Biochemist: The target is a carbohydrate kinase PfkB domain-containing protein from Saccharomycetales. Its site combines hydrophobic helix and strand surfaces with polar and charged loops.

Target sequence: MTPIFTSLGLFIIDENHYPRSWKRETEYNIIGGGVSYAVIGGRIASGPNLAKGICGIVDKGTDFPPEIEEEINEWGTGIVFRSDSSRLTTRGANIYDEKGIRNFVYRAPKKRIEAHDILITSNLIESKSFHFCCAVDRCEETIDLFTSEAMKGGRPKPLYIFEPFPDVCIPDNFEQLDRMLHKVDIFSPNLHEAASFAGLDNDPETEEAIKELASLFLKHCSQTGGVVIRCGHMGSFIMTHDFSIMLPAYHNNQAKVKDVTGGGNFILWCFRYNISLIKEIGF

Starting minibinder: MYKKISLKNEKEISEIYSEYLKLIDKLPLSPKEKLQLAAMVFIALISSAYADDNGGGGDYYSYDDD

Predicted starting complex, target first:
């Protein structure tokens, strides 16, 4: 099956550490990392019949728990396992402070998923869409390589989804981001990451301020590009050159999903859309 | 957190996503633009749905690169 969606996120076995005042035991052997959540999300969106087109790479070290491998196999996705007898599996710890702020540290050395890994693994380079969780310069280099490979193979340019992570979301990197955003189809920071890129001391708290923040990124996107700012309990802000809207968070109000008659810029009009075509791009 | 996604959560997420797809279908956009918007809506939905399952506040991703 030709891949529909391939994440370059890392697989990480997580552990969670909580403040003593919470009286909550440390949790171990948690399936984590960007690839895990991207692939689970893609599996839900595509349904079971297209699940083999939802792909990523999971690197198994010598300590890889067999029960985790079995669970991932039960997802029925196109995850490719690679075994490496020279290393331990990547492990990380989420360490929560009294305010609920999470800090992350590696417990075993990471192994990046590089563009080469996609080139040499199965048919992953043929994927119709790619998801990146990396630095701005690595994202751009990988996009350029994948676009070149698609052209050599006579395939359409893939859809590119870029999710930055906190360490690279600093004002010094904003100029580099702006120069490459026209190559990205979906730019999806969280609210703090977006604010930090823009040099704000505090995260915006109103839809109007979030819209202004999203517009800073959108103006460098291509005409068909879009921005998704993930705003936690406030929901998520979506902006394209044609409209913007704040979507409610899943946990807060499923009923509000149906109330779009008076809200925002979500346009009501007469186009039809094929749900099976949506599943083919990996959602 | 090795447990597969609950059937209840999967059904609820799929139902919400289906409602967004109906709204997107009504927009005056090309098929490609509709697909892209559907992807953006799904990212938004999944991000908030799984944040609590990873034991923390508003974002479910572990760090990938430095």
């Amino acid at each position: 099956m030709t891949p529909i969606f391939t994440s370059l996120g890392l697989f990480i076995i997580d552990e969670n550490h909580y403040p003593r005042s919470w009286k909550r035991e440390t949790e171990y052997n948690i399936i984590g990392g960007g690839v895990s959540y991207a692939v689970i999300g893609g599996r839900i969106a595509s349904g079971p019949n297209l699940a083999k087109g939802i792909c990523g790479i999971v690197d198994k070290g010598t300590d890889f728990p067999p029960e985790i491998e079995e669970e991932i196999n039960e997802w029925g996705t196109g995850i490719v396992f690679r075994s490496d007898s020279s290393r331990l599996t990547t492990r990380g710890a989420n360490i929560y402070d009294e305010k609920g702020i999470r800090n992350f540290v590696y417990r075993a050395p990471k192994k990046r998923i590089e563009a080469h890994d996609i080139l040499i693994t199965s048919n992953l380079i043929e994927s119709k869409s790619f998801h990146f969780c990396c630095a701005v310069d690595r994202c751009e280099e990988t996009i350029d390589l994948f676009t070149s490979e698609a052209m050599k193979g006579g395939r359409p340019k893939p859809l590119y989804i870029f999710e930055p992570f906190p360490d690279v979301c600093i004002p010094d990197n904003f100029e580099q981001l702006d120069r490459m955003l026209h190559k990205v189809d979906i730019f999806s920071p969280n609210l703090h990451e977006a604010a930090s890129f823009a040099g704000l001391d505090n995260d915006p708290e109103t839809e109007e301020a979030i819209k202004e923040l999203a517009s800073l990124f959108l103006k460098h996107c291509s005409q068909t590009g879009g921005v998704v700012i993930r705003c936690g309990h406030m929901g998520s802000f979506i902006m394209t050159h044609d409209f913007s809207i704040m979507l409610p968070a899943y946990h807060n109000n499923q009923a509000k999903v149906k109330d779009v008659t008076g809200g925002g810029n979500f346009i009501l009009w007469c186009f039809r859309y094929n749900i099976s075509l949506i599943k083919e791009i990996g959602f | 957190m090795y447990k597969k996604i609950s059937l209840k959560n999967e059904k609820e997420i799929s139902e919400i996503y289906s409602e967004y797809l109906k709204l997107i279908d009504k927009l005056p956009l090309s098929p490609k633009e509709k697909l892209q918007l559907a992807a953006m809506v799904f990212i938004a939905l999944i991000s908030s749905a799984y944040a609590d399952d990873n034991g923390g506040g508003g974002d479910y991703y572990s760090y990938d690169d430095d």

Structural biologist: The binder has 66 residues, forming two helices and an acidic tail. All structures and binding outcomes here are computational predictions, not assay results.

Biochemist: What would you anticipate from Glu19Lys + Ser62Tyr in the binder?

Structural biologist: Essentially no change in predicted binding. Position 19 makes no steady contact either way. Ser62 only grazes target Gly34, whereas Tyr62 packs against target Gly33, Gly34 and Cys133 and hydrogen-bonds to Glu163. Hydrogen bonds lost elsewhere may offset that. The start remains the baseline.

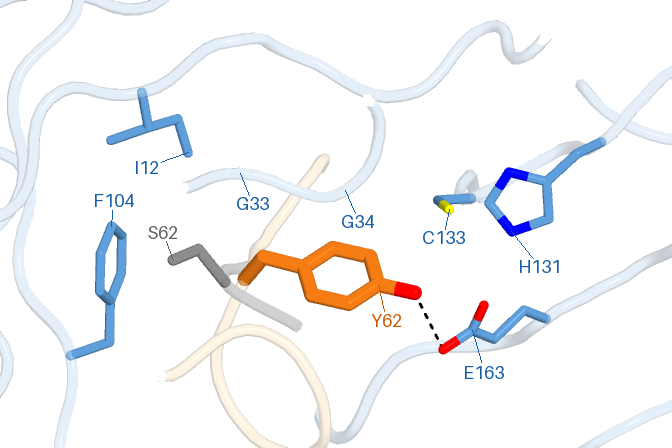
Ser62Tyr near target Gly33, Gly34, Cys133 and Glu163, with the old side chain gray, the new orange and target residues blue. Each close-up shows one of several predicted models, with close polar atoms joined by dashes; the text follows the consensus of the predictions, so the two can differ.

Biochemist: Is Glu19Arg + Tyr50Phe predicted to be the better binder?

Structural biologist: No, comparable. Arg19 finds no lasting partner. Without its hydroxyl, the ring at 50 moves from target Ile44 to Tyr37 and Ile40, apparently an even trade.

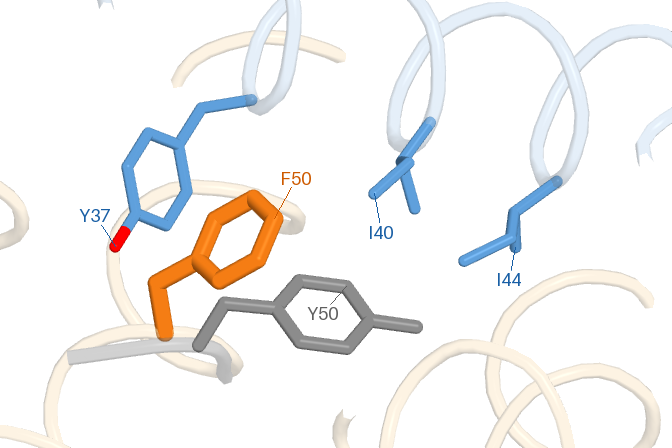
Tyr50Phe beside target Tyr37, Ile40 and Ile44.

Biochemist: Is Ile5Pro + Asp64Met expected to bind more poorly than the baseline?

Structural biologist: No, far better, and it becomes the baseline. Ile5 touches target Ile40, while Pro5 nestles among target Ile31, Ser36, Tyr37, Ile40 and Trp75. Its rigid ring may organize the binder's opening loop, where the Lys3 backbone now hydrogen-bonds to target Tyr37. Met64 keeps aspartate's packing but loses a hydrogen bond to target Leu10. This pair alone cannot assign credit.

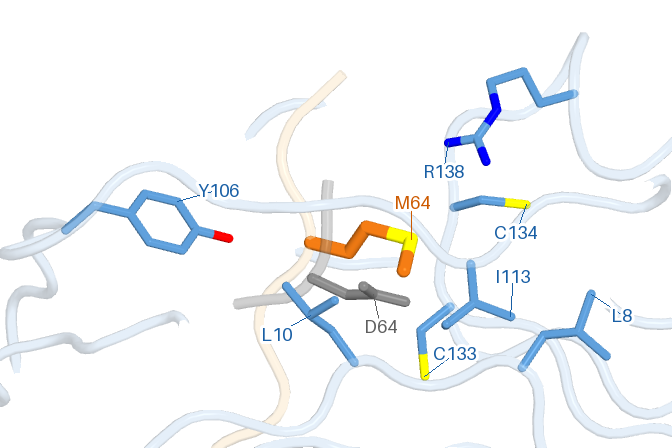
Asp64Met near target Leu10 and Cys133.

Biochemist: What would you expect from Ile46Ser + Asp52Glu?

Structural biologist: A large predicted decline. Ile46, in the second helix, covers target Gly41, which small, polar serine scarcely reaches. Glu52 keeps its charge but loses aspartate's hydrogen bond to target Tyr96 and salt bridge to Arg102. Either substitution could contribute.

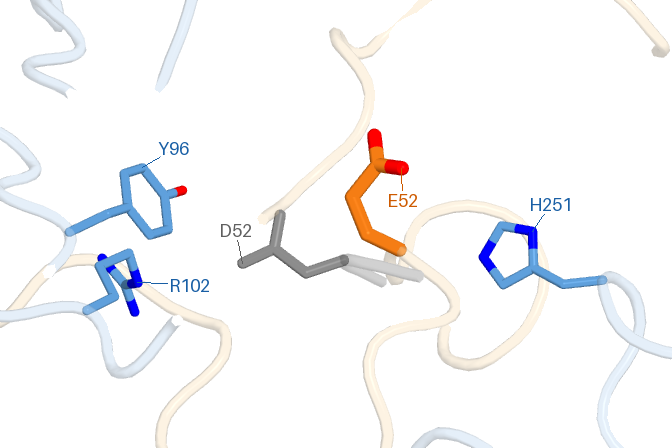
Asp52Glu near target Tyr96 and Arg102.

Biochemist: Is Met40Val + Asp65Leu predicted to bind better?

Structural biologist: No, far worse. Met40 reaches from the second helix to target Ile186, Gly226, Val228, Ile238 and Thr240, while Asp65 rests against target Lys110. Valine may be too short for that largely hydrophobic pocket, but the mutant cannot be placed reliably, so its contacts are unknown.

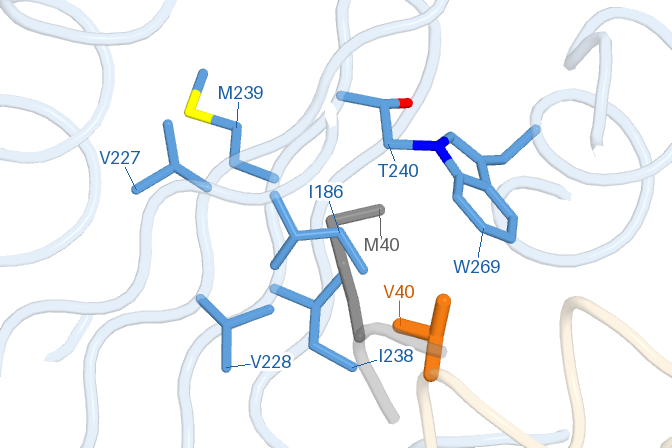
Met40Val with target Ile186, Val228, Ile238 and Thr240.

Biochemist: Is Glu12Val modelled as a poorer binder?

Structural biologist: Yes, poorer. Glu12, in the first helix, hydrogen-bonds to target Tyr250 and Gln254. Valine keeps only the packing against Tyr250, and the pose shifts. A nonpolar side chain may be ill suited to these polar partners.

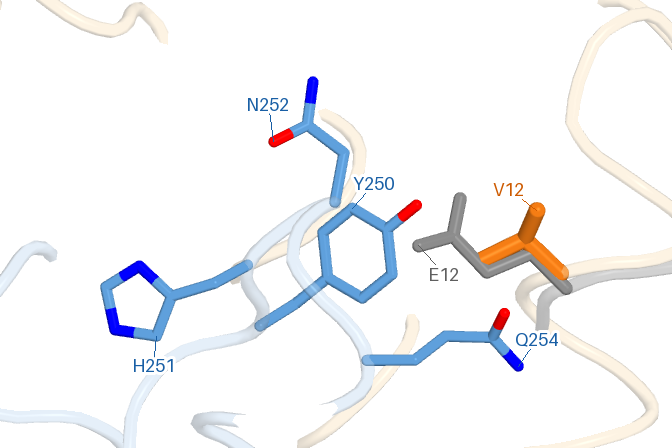
Glu12Val beside target Tyr250 and Gln254.

Biochemist: What outcome would you anticipate for Gln36Ile + Asp52Val?

Structural biologist: A predicted improvement, and both carry forward. Gln36 hydrogen-bonds to the backbone of target Asp185 and Thr224. Ile36 instead packs against target Ile186 and Thr224, plausibly extending the second helix's hydrophobic face. Val52 gives up aspartate's contacts with target Tyr96 and Arg102. Those therefore look dispensable, which casts suspicion on Ile46Ser in the earlier pair.

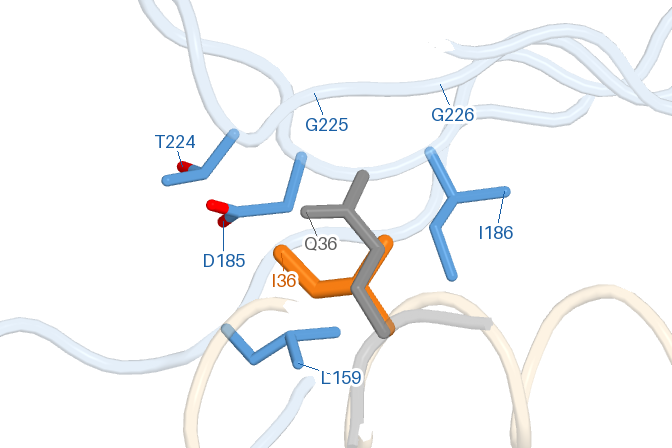
Gln36Ile near target Asp185, Ile186 and Thr224.

Biochemist: Is Leu29Phe predicted to beat this new baseline?

Structural biologist: No, it is comparable. In the loop between the helices, leucine brushes target Asp242, while phenylalanine lies against both Asp242 and Phe243. However, binder Tyr20 and Leu23 leave target Phe271, perhaps cancelling the gain.

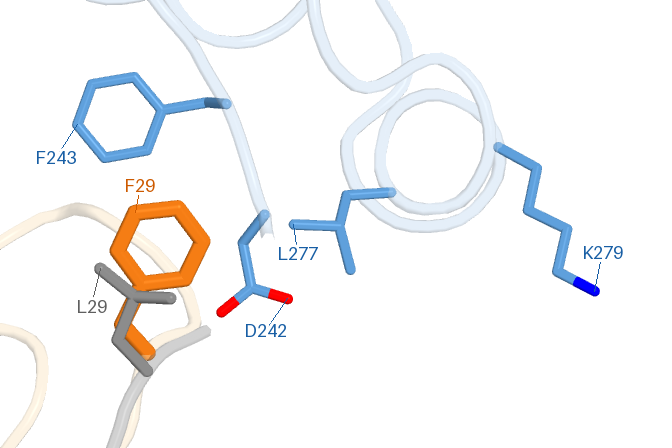
Leu29Phe beside target Asp242 and Phe243.

Biochemist: Is Glu19Trp expected to be a poorer binder?

Structural biologist: Yes, much poorer. Glu19 now rests on target Leu268, but tryptophan sits against target Pro248, Ala249 and Tyr250. The pose shifts, and binder Lys3 and Glu12 lose hydrogen bonds. The bulky ring seems to pull the first helix out of position.

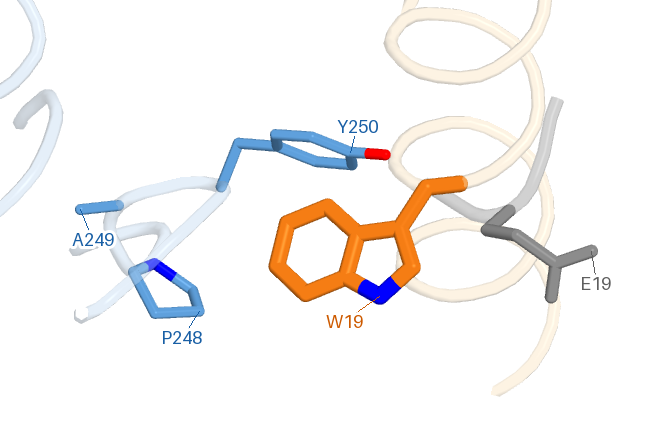
Glu19Trp near target Pro248, Ala249 and Tyr250, with the old binder laid onto the new pose.

Biochemist: What would Leu23Pro + Asp65Pro do?

Structural biologist: Predicted binding declines. Leu23 packs against target Phe271 and Arg272. Proline loses both and, lacking a backbone amide hydrogen, may distort the first helix. In the tail, Pro65 loses aspartate's contact with target Tyr106 and only skims Asp167. Their effects cannot be separated.

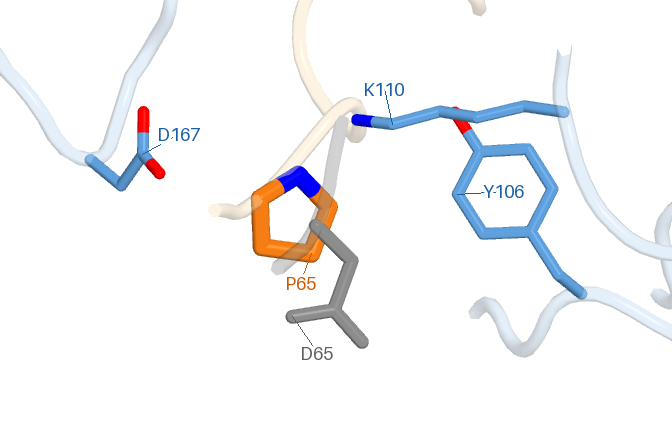
Asp65Pro near target Tyr106, Lys110 and Asp167.

Biochemist: Is Phe42Ile predicted to be the better binder?

Structural biologist: Yes, better, and it becomes the baseline. Phenylalanine contacts target Gly41, Ile44 and Ala45, and isoleucine retains Gly41 and Ala45. The contacts don't explain the gain, though a smaller hydrophobic side chain may fit more comfortably against this target helix.

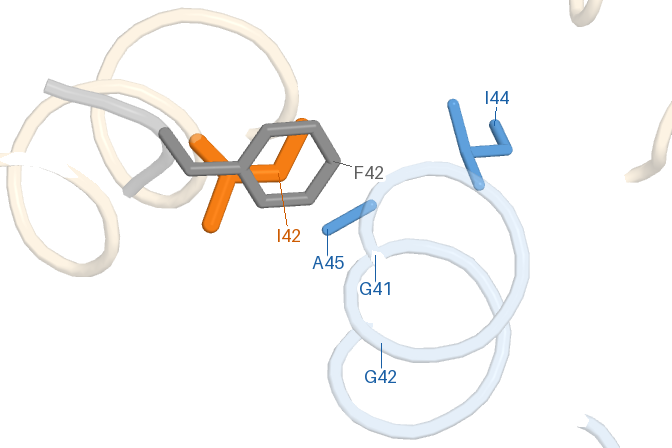
Phe42Ile against target Gly41, Ile44 and Ala45.

Biochemist: Is Glu12Asn + Asp65Glu computed to bind more poorly?

Structural biologist: No, equivalently, so the baseline stays. Like valine, Asn12 touches target Tyr250 without glutamate's hydrogen bonds. The longer Glu65 forms a salt bridge with target Arg112, which aspartate hardly reaches, and packs against Phe165. That may compensate, or asparagine's polarity may suffice at 12.

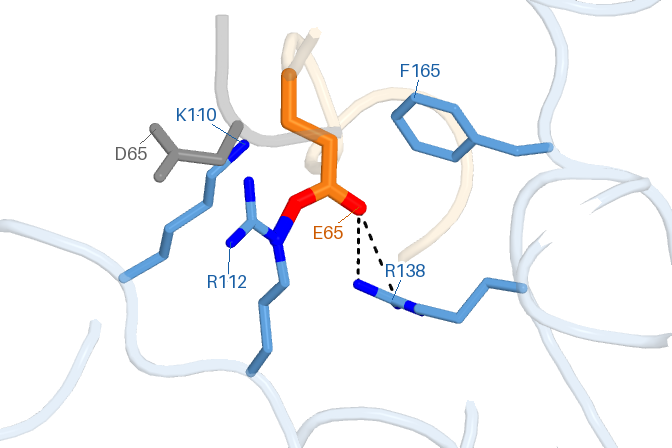
Asp65Glu near target Arg112 and Phe165.

Biochemist: What do you anticipate for Glu10Phe + Ile24Tyr?

Structural biologist: A steep fall in predicted binding. Phe10, in the first helix, packs against target Ile40 and Ile44 but cannot replace glutamate's salt bridge to target Arg43. Tyr24 loses only a marginal contact with target Phe271, so the bridge seems the likelier cause.

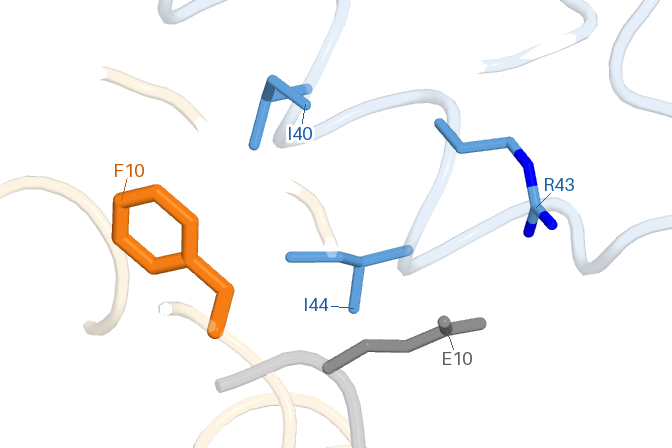
Glu10Phe beside target Ile40, Arg43 and Ile44.

Biochemist: Is Gly56Tyr + Met64Asp predicted to bind better?

Structural biologist: No, comparably, and neither is kept. Position 56 makes only glancing contacts either way. Asp64 exchanges methionine's packing against target Phe165 for salt bridges to target Arg112 and Arg138.

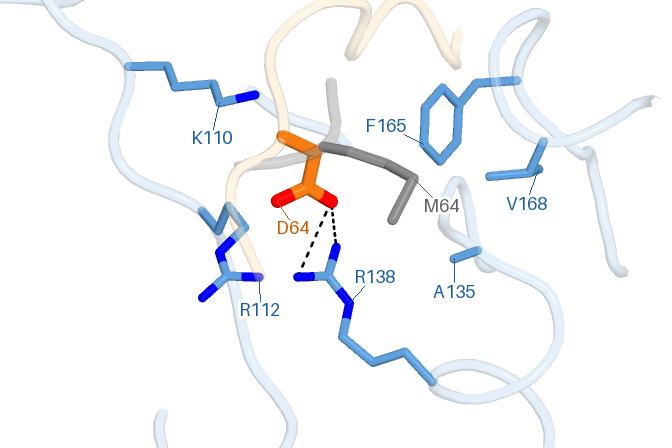
Met64Asp, paired with Gly56Tyr, near target Arg112, Arg138 and Phe165.

Biochemist: Is Glu10Asp + Asp53Glu expected to be poorer than the baseline?

Structural biologist: Yes, far poorer. Asp10 keeps the charge and the contact with target Ile44 but, one methylene shorter, loses the bridge to Arg43. Loop position 53 hardly meets the target before or after. Both mutants at 10 thus implicate that bridge, though neither isolates it.

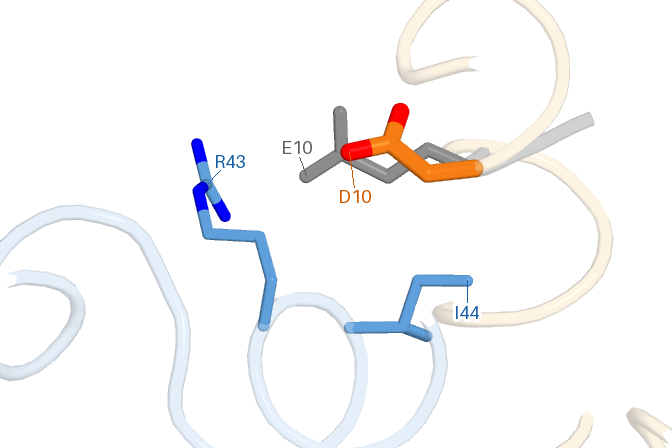
Glu10Asp beside target Arg43 and Ile44.

Biochemist: What would you expect from Met64Asp alone?

Structural biologist: Essentially no predicted change. Aspartate keeps contact with target Phe165 and bridges to Arg112 and Arg138, perhaps just repaying the cost of shedding water. Since restoring it matters so little, Ile5Pro probably drove the earlier large gain.

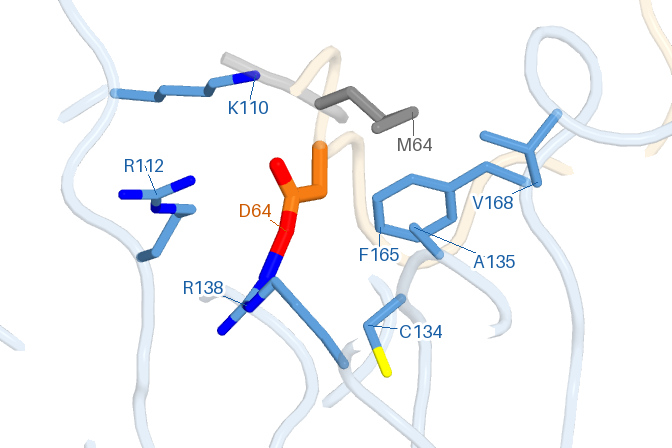
Met64Asp alone, near target Arg112, Arg138 and Phe165.

Biochemist: Which design ranks best overall?

Structural biologist: Ile5Pro + Gln36Ile + Phe42Ile + Asp52Val + Asp64Met, predicted to bind far better than the start, with a confidently modelled interface.

Its sequence: MYKKPSLKNEKEISEIYSEYLKLIDKLPLSPKEKLILAAMVIIALISSAYAVDNGGGGDYYSYMDD

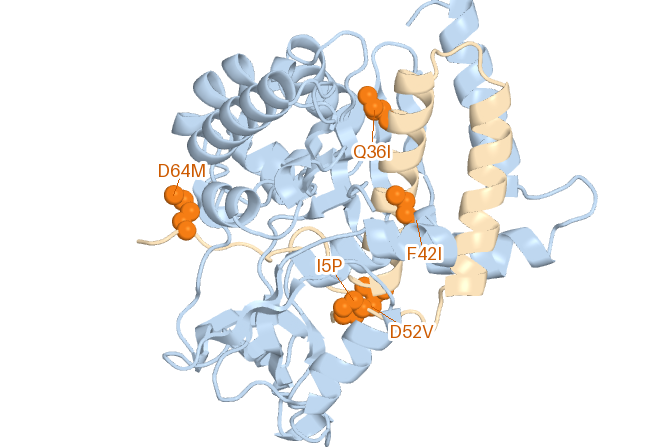
The final complex, with the target pale blue, the binder pale orange and side chains that differ from the start as orange spheres.

Biochemist: So what does this target want from a binder?

Structural biologist: The predictions favor hydrophobic side chains sized to their sites: Pro5 against target Tyr37 and Ile40, Ile42 and probably Ile46 over target Gly41, and Ile36 and the long Met40 around target Ile186. Binder Leu23 appears useful against target Phe271. They also favor glutamate at 10, long enough to reach target Arg43, and a polar residue at 12 beside target Tyr250. Several of these preferences are inferred from paired substitutions.

The binder's tail tolerates several changes, but extra contacts there bring no clear predicted gain. The predictions argue against tryptophan at 19, valine at 12, proline within the first helix, and shorter side chains at 10, 40 or 46.